Researcher: The target is a bacterial cytidine deaminase: MKQEISTEIKQDLVKQALAARKFAYVPYSKFRVGAAVLAKNGAIYTGCNIENAAYTPTNCAERTAVFKAVSEGITEFDAIAVCGGPGEAEPEDFCTPCGVCRQVLREFVDPNEFLVLLCKGDGSWKEMTLEELLPMGFGKENL

The starting minibinder is: GLSRRERLQRMRERIRDELRSLRKMLAYFQNLLKEVEAEIAAAGHASPESQAQAAYLRAMIAETQMMIEALERMMQEVNNQ

A model of the two together, with the target as the first chain:
Amino acid sequence: MKQEISTEIKQDLVKQALAARKFAYVPYSKFRVGAAVLAKNGAIYTGCNIENAAYTPTNCAERTAVFKAVSEGITEFDAIAVCGGPGEAEPEDFCTPCGVCRQVLREFVDPNEFLVLLCKGDGSWKEMTLEELLPMGFGKENL
Amino acid sequence: GLSRRERLQRMRERIRDELRSLRKMLAYFQNLLKEVEAEIAAAGHASPESQAQAAYLRAMIAETQMMIEALERMMQEVNNQ
């Protein structure tokens, strides 16, 4: 039976994602993303996007957060908060995980149960499961 | 449960929302690339930093365009149901 994540924990995830965004290394795009992933043991790991001049080695915020946890032996997760937007201003629009980050998350979680919080700078968010974030590779079975 | 019509409508809404977000991001990256290219033109040369920024933005734009195209195809498939 899946345990419900409290509103207070969701608020904390959003807050930590917004704070993590401020550390983004984004000299090329100037587009700052922050993420906070909730491990099953209750710990929260944060990440920001880290751009690389060759483009492909760029590491997204979600991947940074998850890989920090995995590097400490934590491989089970319940939720992630993601926020992003240009420049130093607080994000005004929701930012969804990219396709690569969705694939990385699918390695560790049940996409029908893992919760994604898309958040804005005012602290508001909307919720969906990882599966609802339209999977990579569209086919008729998705209808 | 949801009817087939309702499931298709919810899928259309999700695709529409993501397309809106991606198109805003694409416009942002394209405008930033134009600014970098204008700076290069005004300076009469491209520094290693501005060359790297332009190359990065071109790669990001191409990837964002591919994602938009994939979602547009999905929308077309959903609308053909």

Modeller: All structures and binding outcomes here are computed predictions, not measurements.

Researcher: On the binder, F29 packs against target F31, while Q53 rests on target Y28 and hydrogen-bonds to its backbone. Would F29Y/Q53L outdo the parent, our starting design?

Modeller: Probably not; predicted binding falls far short, with no reliable pose. Leucine cannot make that hydrogen bond, and tyrosine's hydroxyl may fit poorly. Either could be responsible.

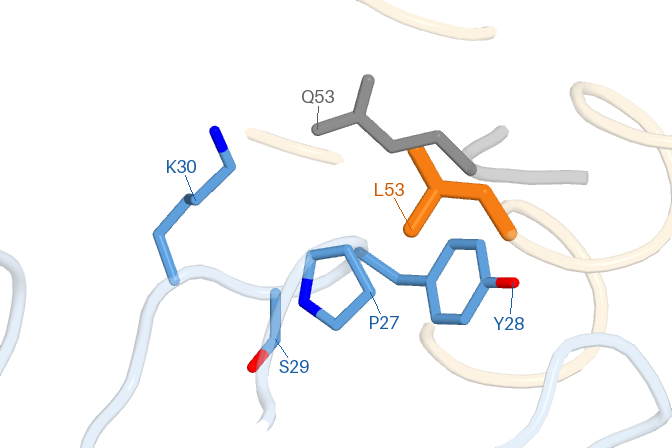
Q53L beside target P27, Y28, S29 and K30, with the old side chain gray, the new one orange and target residues blue. Only one of the repeated predictions is pictured each time, with dashes for its possible hydrogen bonds; a bond that most other predictions lack is treated as absent in the text.

Researcher: Binder I15 touches target L134, and binder L32 lies against target S29 and K30. Which way, if any, does I15M/L32D move binding?

Modeller: Sharply downward, by prediction, leaving no trustworthy placement. A short, charged aspartate plausibly makes a poor substitute for leucine's packing, though methionine may contribute.

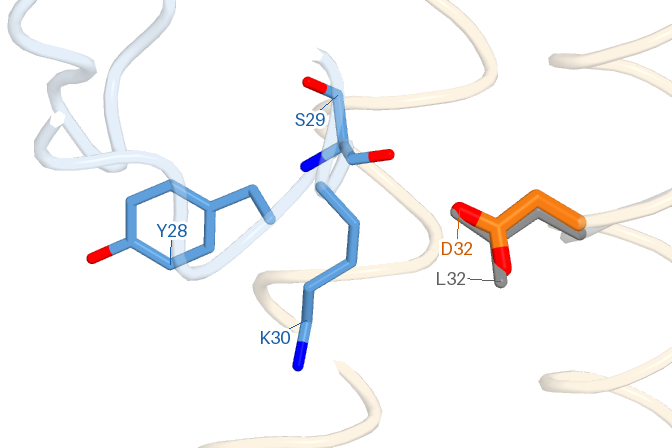
L32D with target Y28, S29 and K30.

Researcher: Assess L32F/Q53H, at the binder positions facing target S29 and K30, and target Y28, respectively.

Modeller: It is likely to lose affinity. Both new residues keep the old contacts, but binder L57 leaves target S29 and binder E63 stops packing on target Y55. The rings may nudge the second helix aside.

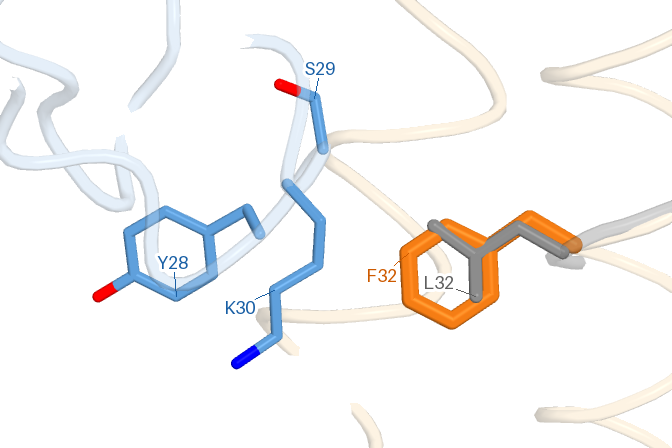
L32F near target Y28, S29 and K30.

Researcher: Binder E18 forms a salt bridge with target R102, and Q53 bonds to the target's Y28 backbone. Gain, loss or no change from E18D/Q53N?

Modeller: A large predicted loss, with no dependable complex. Each mutation keeps its functional group but removes a carbon, so one or both may no longer reach their partners.

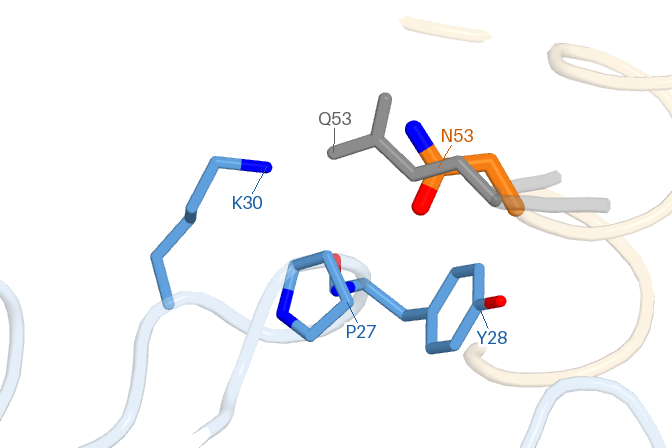
Q53N with target P27, Y28 and K30.

Researcher: I15T/L57Q changes binder residues that pack against target L134 and S29, respectively. Keep it or drop it?

Modeller: Drop it; predicted binding suffers badly and the docking becomes uncertain. Both swaps make nonpolar contacts polar, which probably makes them costlier to bury.

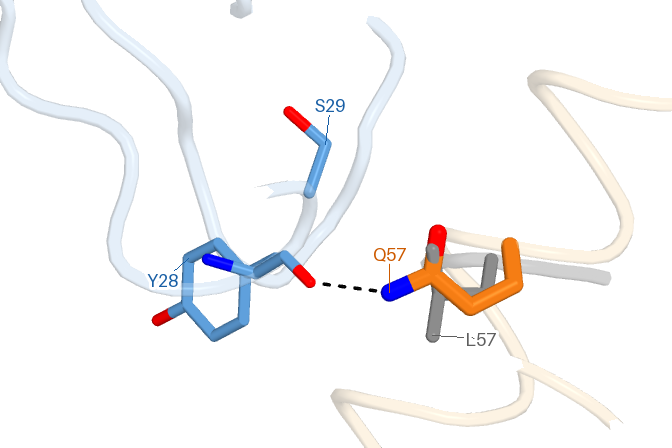
L57Q beside target Y28 and S29.

Researcher: Binder Y56 sits against target Y28, E51, N52 and Y55 and hydrogen-bonds to T58, while binder L57 touches target S29. Claim: Y56K/L57E binds about as well as the parent.

Modeller: False; it is predicted to bind far worse, without a credible pose. Lysine might seem suited to target E51, but two charges probably cannot replace the ring and leucine's packing.

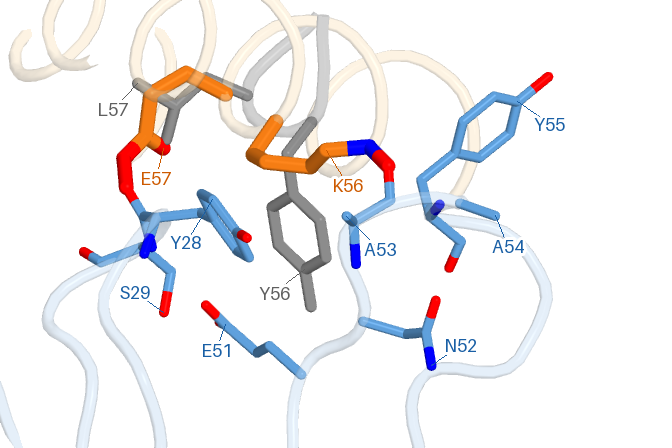
Y56K/L57E with target Y28, S29, E51, N52, A53, A54 and Y55.

Researcher: The binder's own Y28 hydrogen-bonds to the target's S29 backbone and packs against target F31 and P86. Would Y28H/Y56F, which also alters the ring bonded to target T58, beat the parent?

Modeller: Most likely, yes, and it becomes the parent. H28 keeps the backbone bond and the P86 contact. F56 retains its packing without the T58 bond, and binder F29 now reaches target S29. The hydroxyl at 56 appears dispensable, though neither mutation can claim the gain alone.

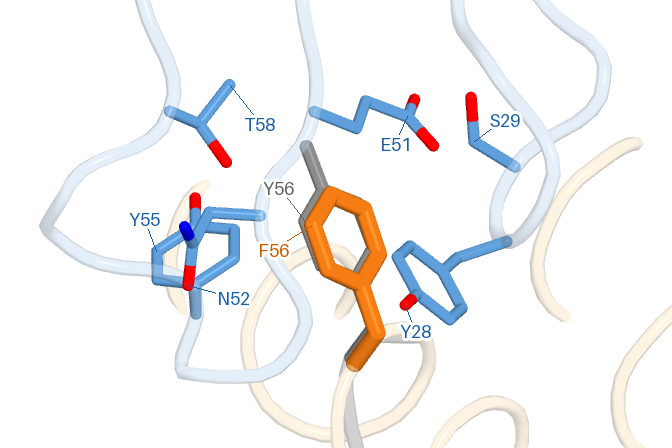
Y56F among target Y28, S29, E51, N52, Y55 and T58.

Researcher: Binder E18 pairs with target R102, and binder V78 grazes target F138 and L143. Where does E18V/V78T take binding?

Modeller: It stays about level in the prediction, so the parent stands. V18 packs against target T96, and T78 has no lasting contact. The new packing may offset the lost salt bridge.

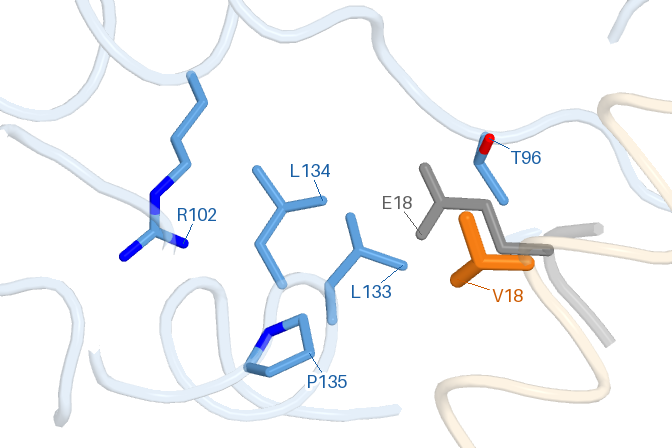
E18V with target T96, R102, L133, L134 and P135.

Researcher: Assess E18Q/M74A, which changes that same partner of target R102 and a binder methionine resting on target F138.

Modeller: It is likely to gain affinity, and both mutations carry forward. Q18 hydrogen-bonds to target R102 and packs against L133, while A74 loses contact. Binder S21 engages target T96, and binder R14 reaches target M128. A neutral amide may be easier to bury here, but its effect isn't isolated.

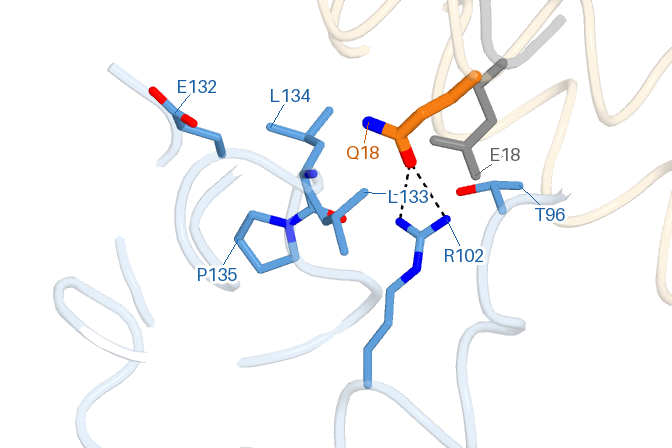
E18Q near target T96, R102, E132, L133, L134 and P135.

Researcher: Binder M25 lies on target F31, and binder L57 on target S29. Gain, loss or no change from M25A/L57Y?

Modeller: A heavy predicted loss, with no convincing binding mode. Alanine may leave a gap at F31, tyrosine may crowd S29, or both.

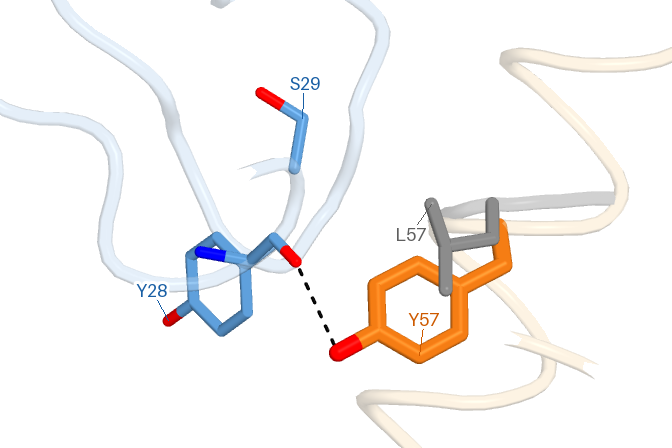
L57Y beside target Y28 and S29.

Researcher: Binder R14, in the first helix, packs against target M128 and E132 and forms a salt bridge with E132. Keep R14I or drop it?

Modeller: Keep it; predicted binding improves, making this the parent. Isoleucine retains both packing contacts, and binder R10 gains a hydrogen bond to the target's E127 backbone. This single change suggests that position 14 benefits more from compact, nonpolar packing than from charge.

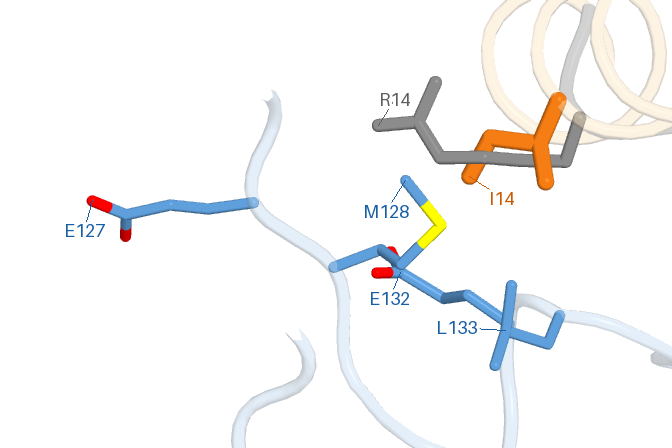
R14I with target E127, M128, E132 and L133.

Researcher: Binder S21 hydrogen-bonds to the backbone of target F94 and T96, and binder F56 nestles against target Y28, E51, N52 and Y55. Claim: S21D/F56R matches the parent.

Modeller: False; its computed binding is far worse. D21 sits near target D93, where like charges probably repel. R56 hydrogen-bonds to target T58 and the N52 backbone, but binder L57 and M60 lose their packing on target S29 and Y55.

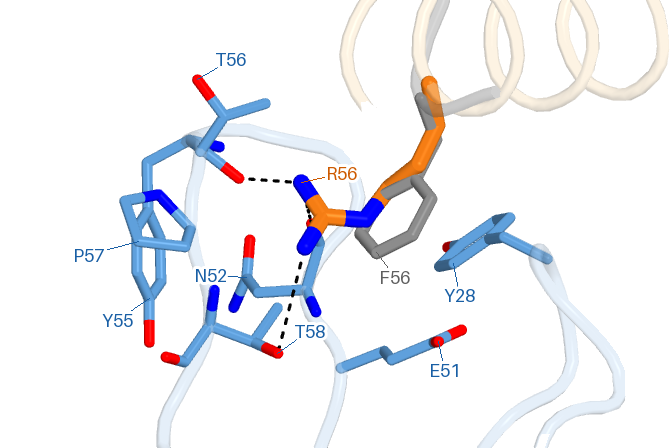
F56R with target Y28, E51, N52, Y55, T56, P57 and T58.

Researcher: Binder M60 touches target Y55, while binder A70 has no stable target contact. Would M60A/A70E bind better?

Modeller: Probably not; they'd be even, so the parent stays. A60 still touches Y55, and E70 finds no partner. Methionine's length seems to add little.

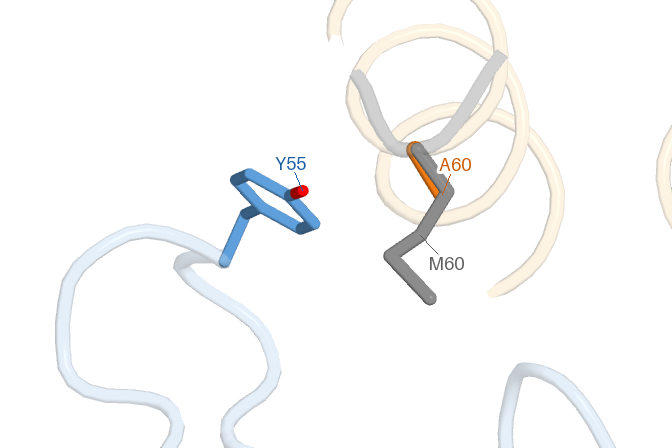
M60A beside target Y55.

Researcher: Binder L2 lies in a loop without steady target contact, and binder A59 meets target Y55. Which direction for L2M/A59V?

Modeller: Neither; predicted binding holds, and the parent remains. M2 stays unengaged and V59 packs against Y55, which apparently tolerates a slightly larger neighbour.

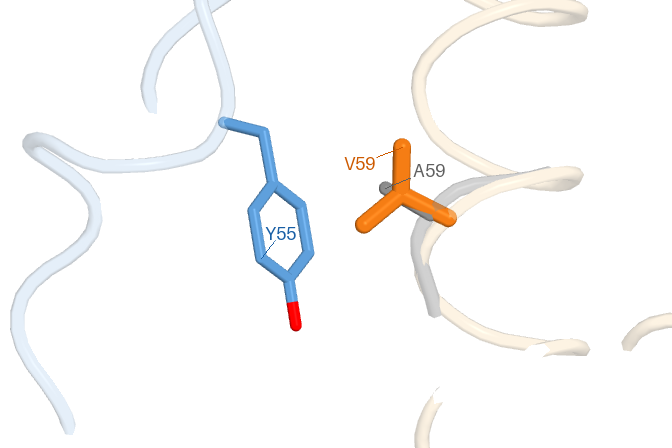
A59V beside target Y55.

Researcher: Assess F56W/M60Y. Both binder residues touch target Y55, and F56 also meets target Y28, E51 and N52.

Modeller: It is likely to lose affinity. W56 spreads onto target S29 and A53 and hydrogen-bonds to T58 and the N52 backbone, while Y60 also reaches S29. However, binder L57 loses S29. The added bulk may displace better-fitting packing.

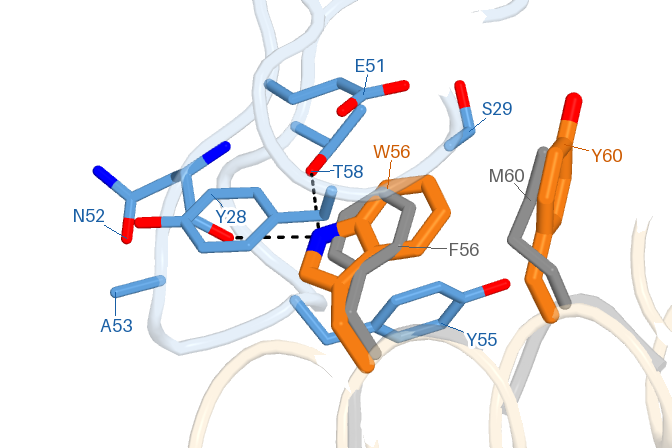
F56W/M60Y among target Y28, S29, E51, N52, A53, Y55 and T58.

Researcher: Binder D17 forms a salt bridge with target K126, and binder L32 covers target S29 and K30. Gain, loss or no change from D17Y/L32N?

Modeller: A predicted loss. Y17 packs against K126 and hydrogen-bonds to it, while N32 trades its packing for a bond to the S29 backbone. These bonds probably don't repay the lost charge pair and nonpolar contact.

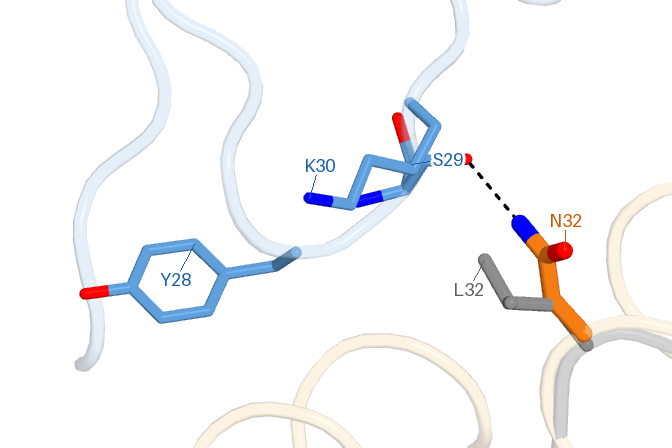
L32N with target Y28, S29 and K30.

Researcher: Binder R10 pairs with target E132 and bonds to the E127 backbone, while binder F29 packs against target S29 and F31. Keep or drop R10Q/F29N?

Modeller: Drop it; modelled binding falls steeply. Q10 manages only a hydrogen bond to E132, and N29 merely brushes S29. Losing the salt bridge, the aromatic packing or both could explain it.

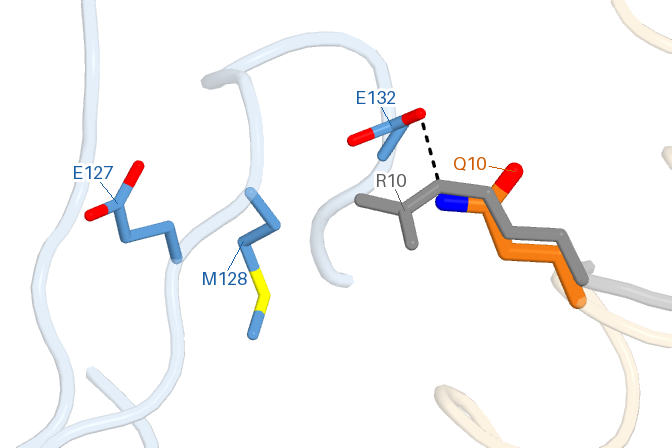
R10Q near target E127, M128 and E132.

Researcher: Binder Q18 hydrogen-bonds to target T96, R102 and the L133 backbone, and packs against T96 and L133. Claim: Q18W and the parent bind about equally.

Modeller: False; Q18W is predicted to bind worse. Tryptophan packs against target T96, L133 and L134 but makes none of those bonds. Binder I14, M67 and L71 also lose contacts. Since valine was tolerated here earlier, bulk may matter alongside the missing bonds.

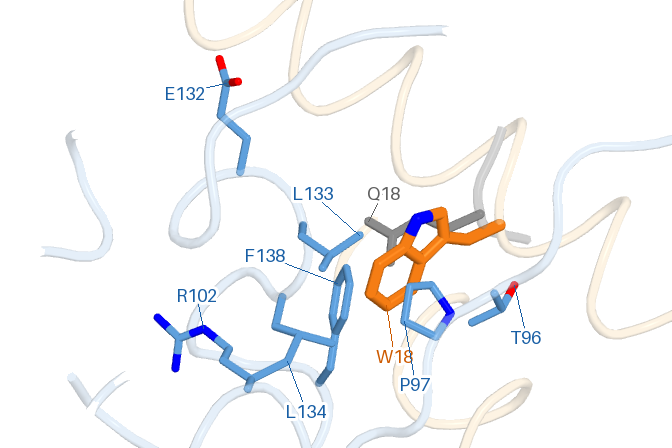
Q18W with target T96, P97, R102, E132, L133, L134 and F138.

Researcher: Would M60A alone, shortening the binder methionine against target Y55, beat the parent?

Modeller: Probably not; predicted binding is about equal, and the parent stays. Alanine still meets Y55, supporting the idea that a small side chain suffices.

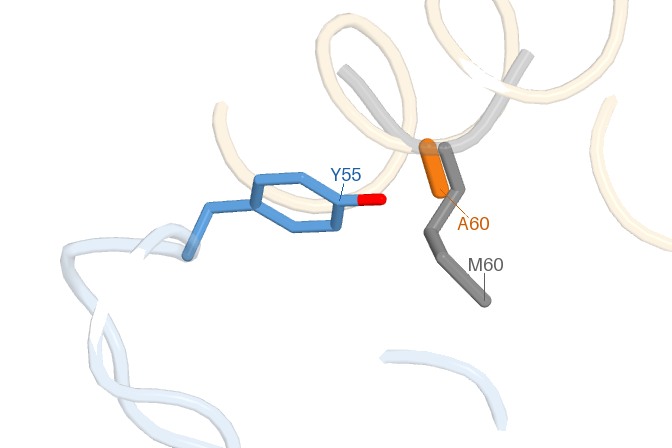
M60A next to target Y55.

Researcher: Which design comes out best?

Modeller: The one carrying R14I/E18Q/Y28H/Y56F/M74A, predicted to bind far better than the start: GLSRRERLQRMREIIRDQLRSLRKMLAHFQNLLKEVEAEIAAAGHASPESQAQAAFLRAMIAETQMMIEALERAMQEVNNQ

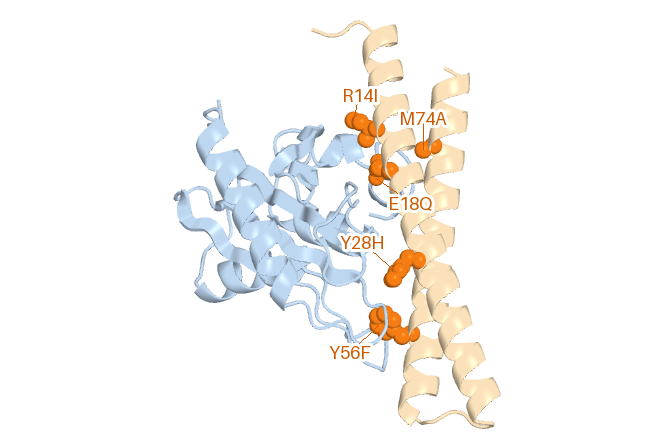
The final complex, with the target pale blue, the binder pale orange and side chains that differ from the start as orange spheres.

Researcher: What does this target want from a binder?

Modeller: The predictions favor close-fitting packing around target Y28 to F31 and Y55. That comes from binder M25, F29, L32, F56 and L57, with H28 and Q53 hydrogen-bonding to the target backbone. Nearer the binder's N-terminus, they favor nonpolar I14 against target M128, an amide at 18 by target R102, and small, neutral S21 by the target's F94 and T96 backbone. The salt bridges from binder R10, D17 and K24 to target E132, K126 and D93 persist in the best design. Binder positions 59 and 60 tolerate some variation.

The predictions argue against charged or small polar residues at the packing positions, an acid near target D93, and oversized rings at binder 18 or around 56 to 60. Most of these preferences come from paired mutations, so those at 14, 18 and 60, each changed alone, are the firmest.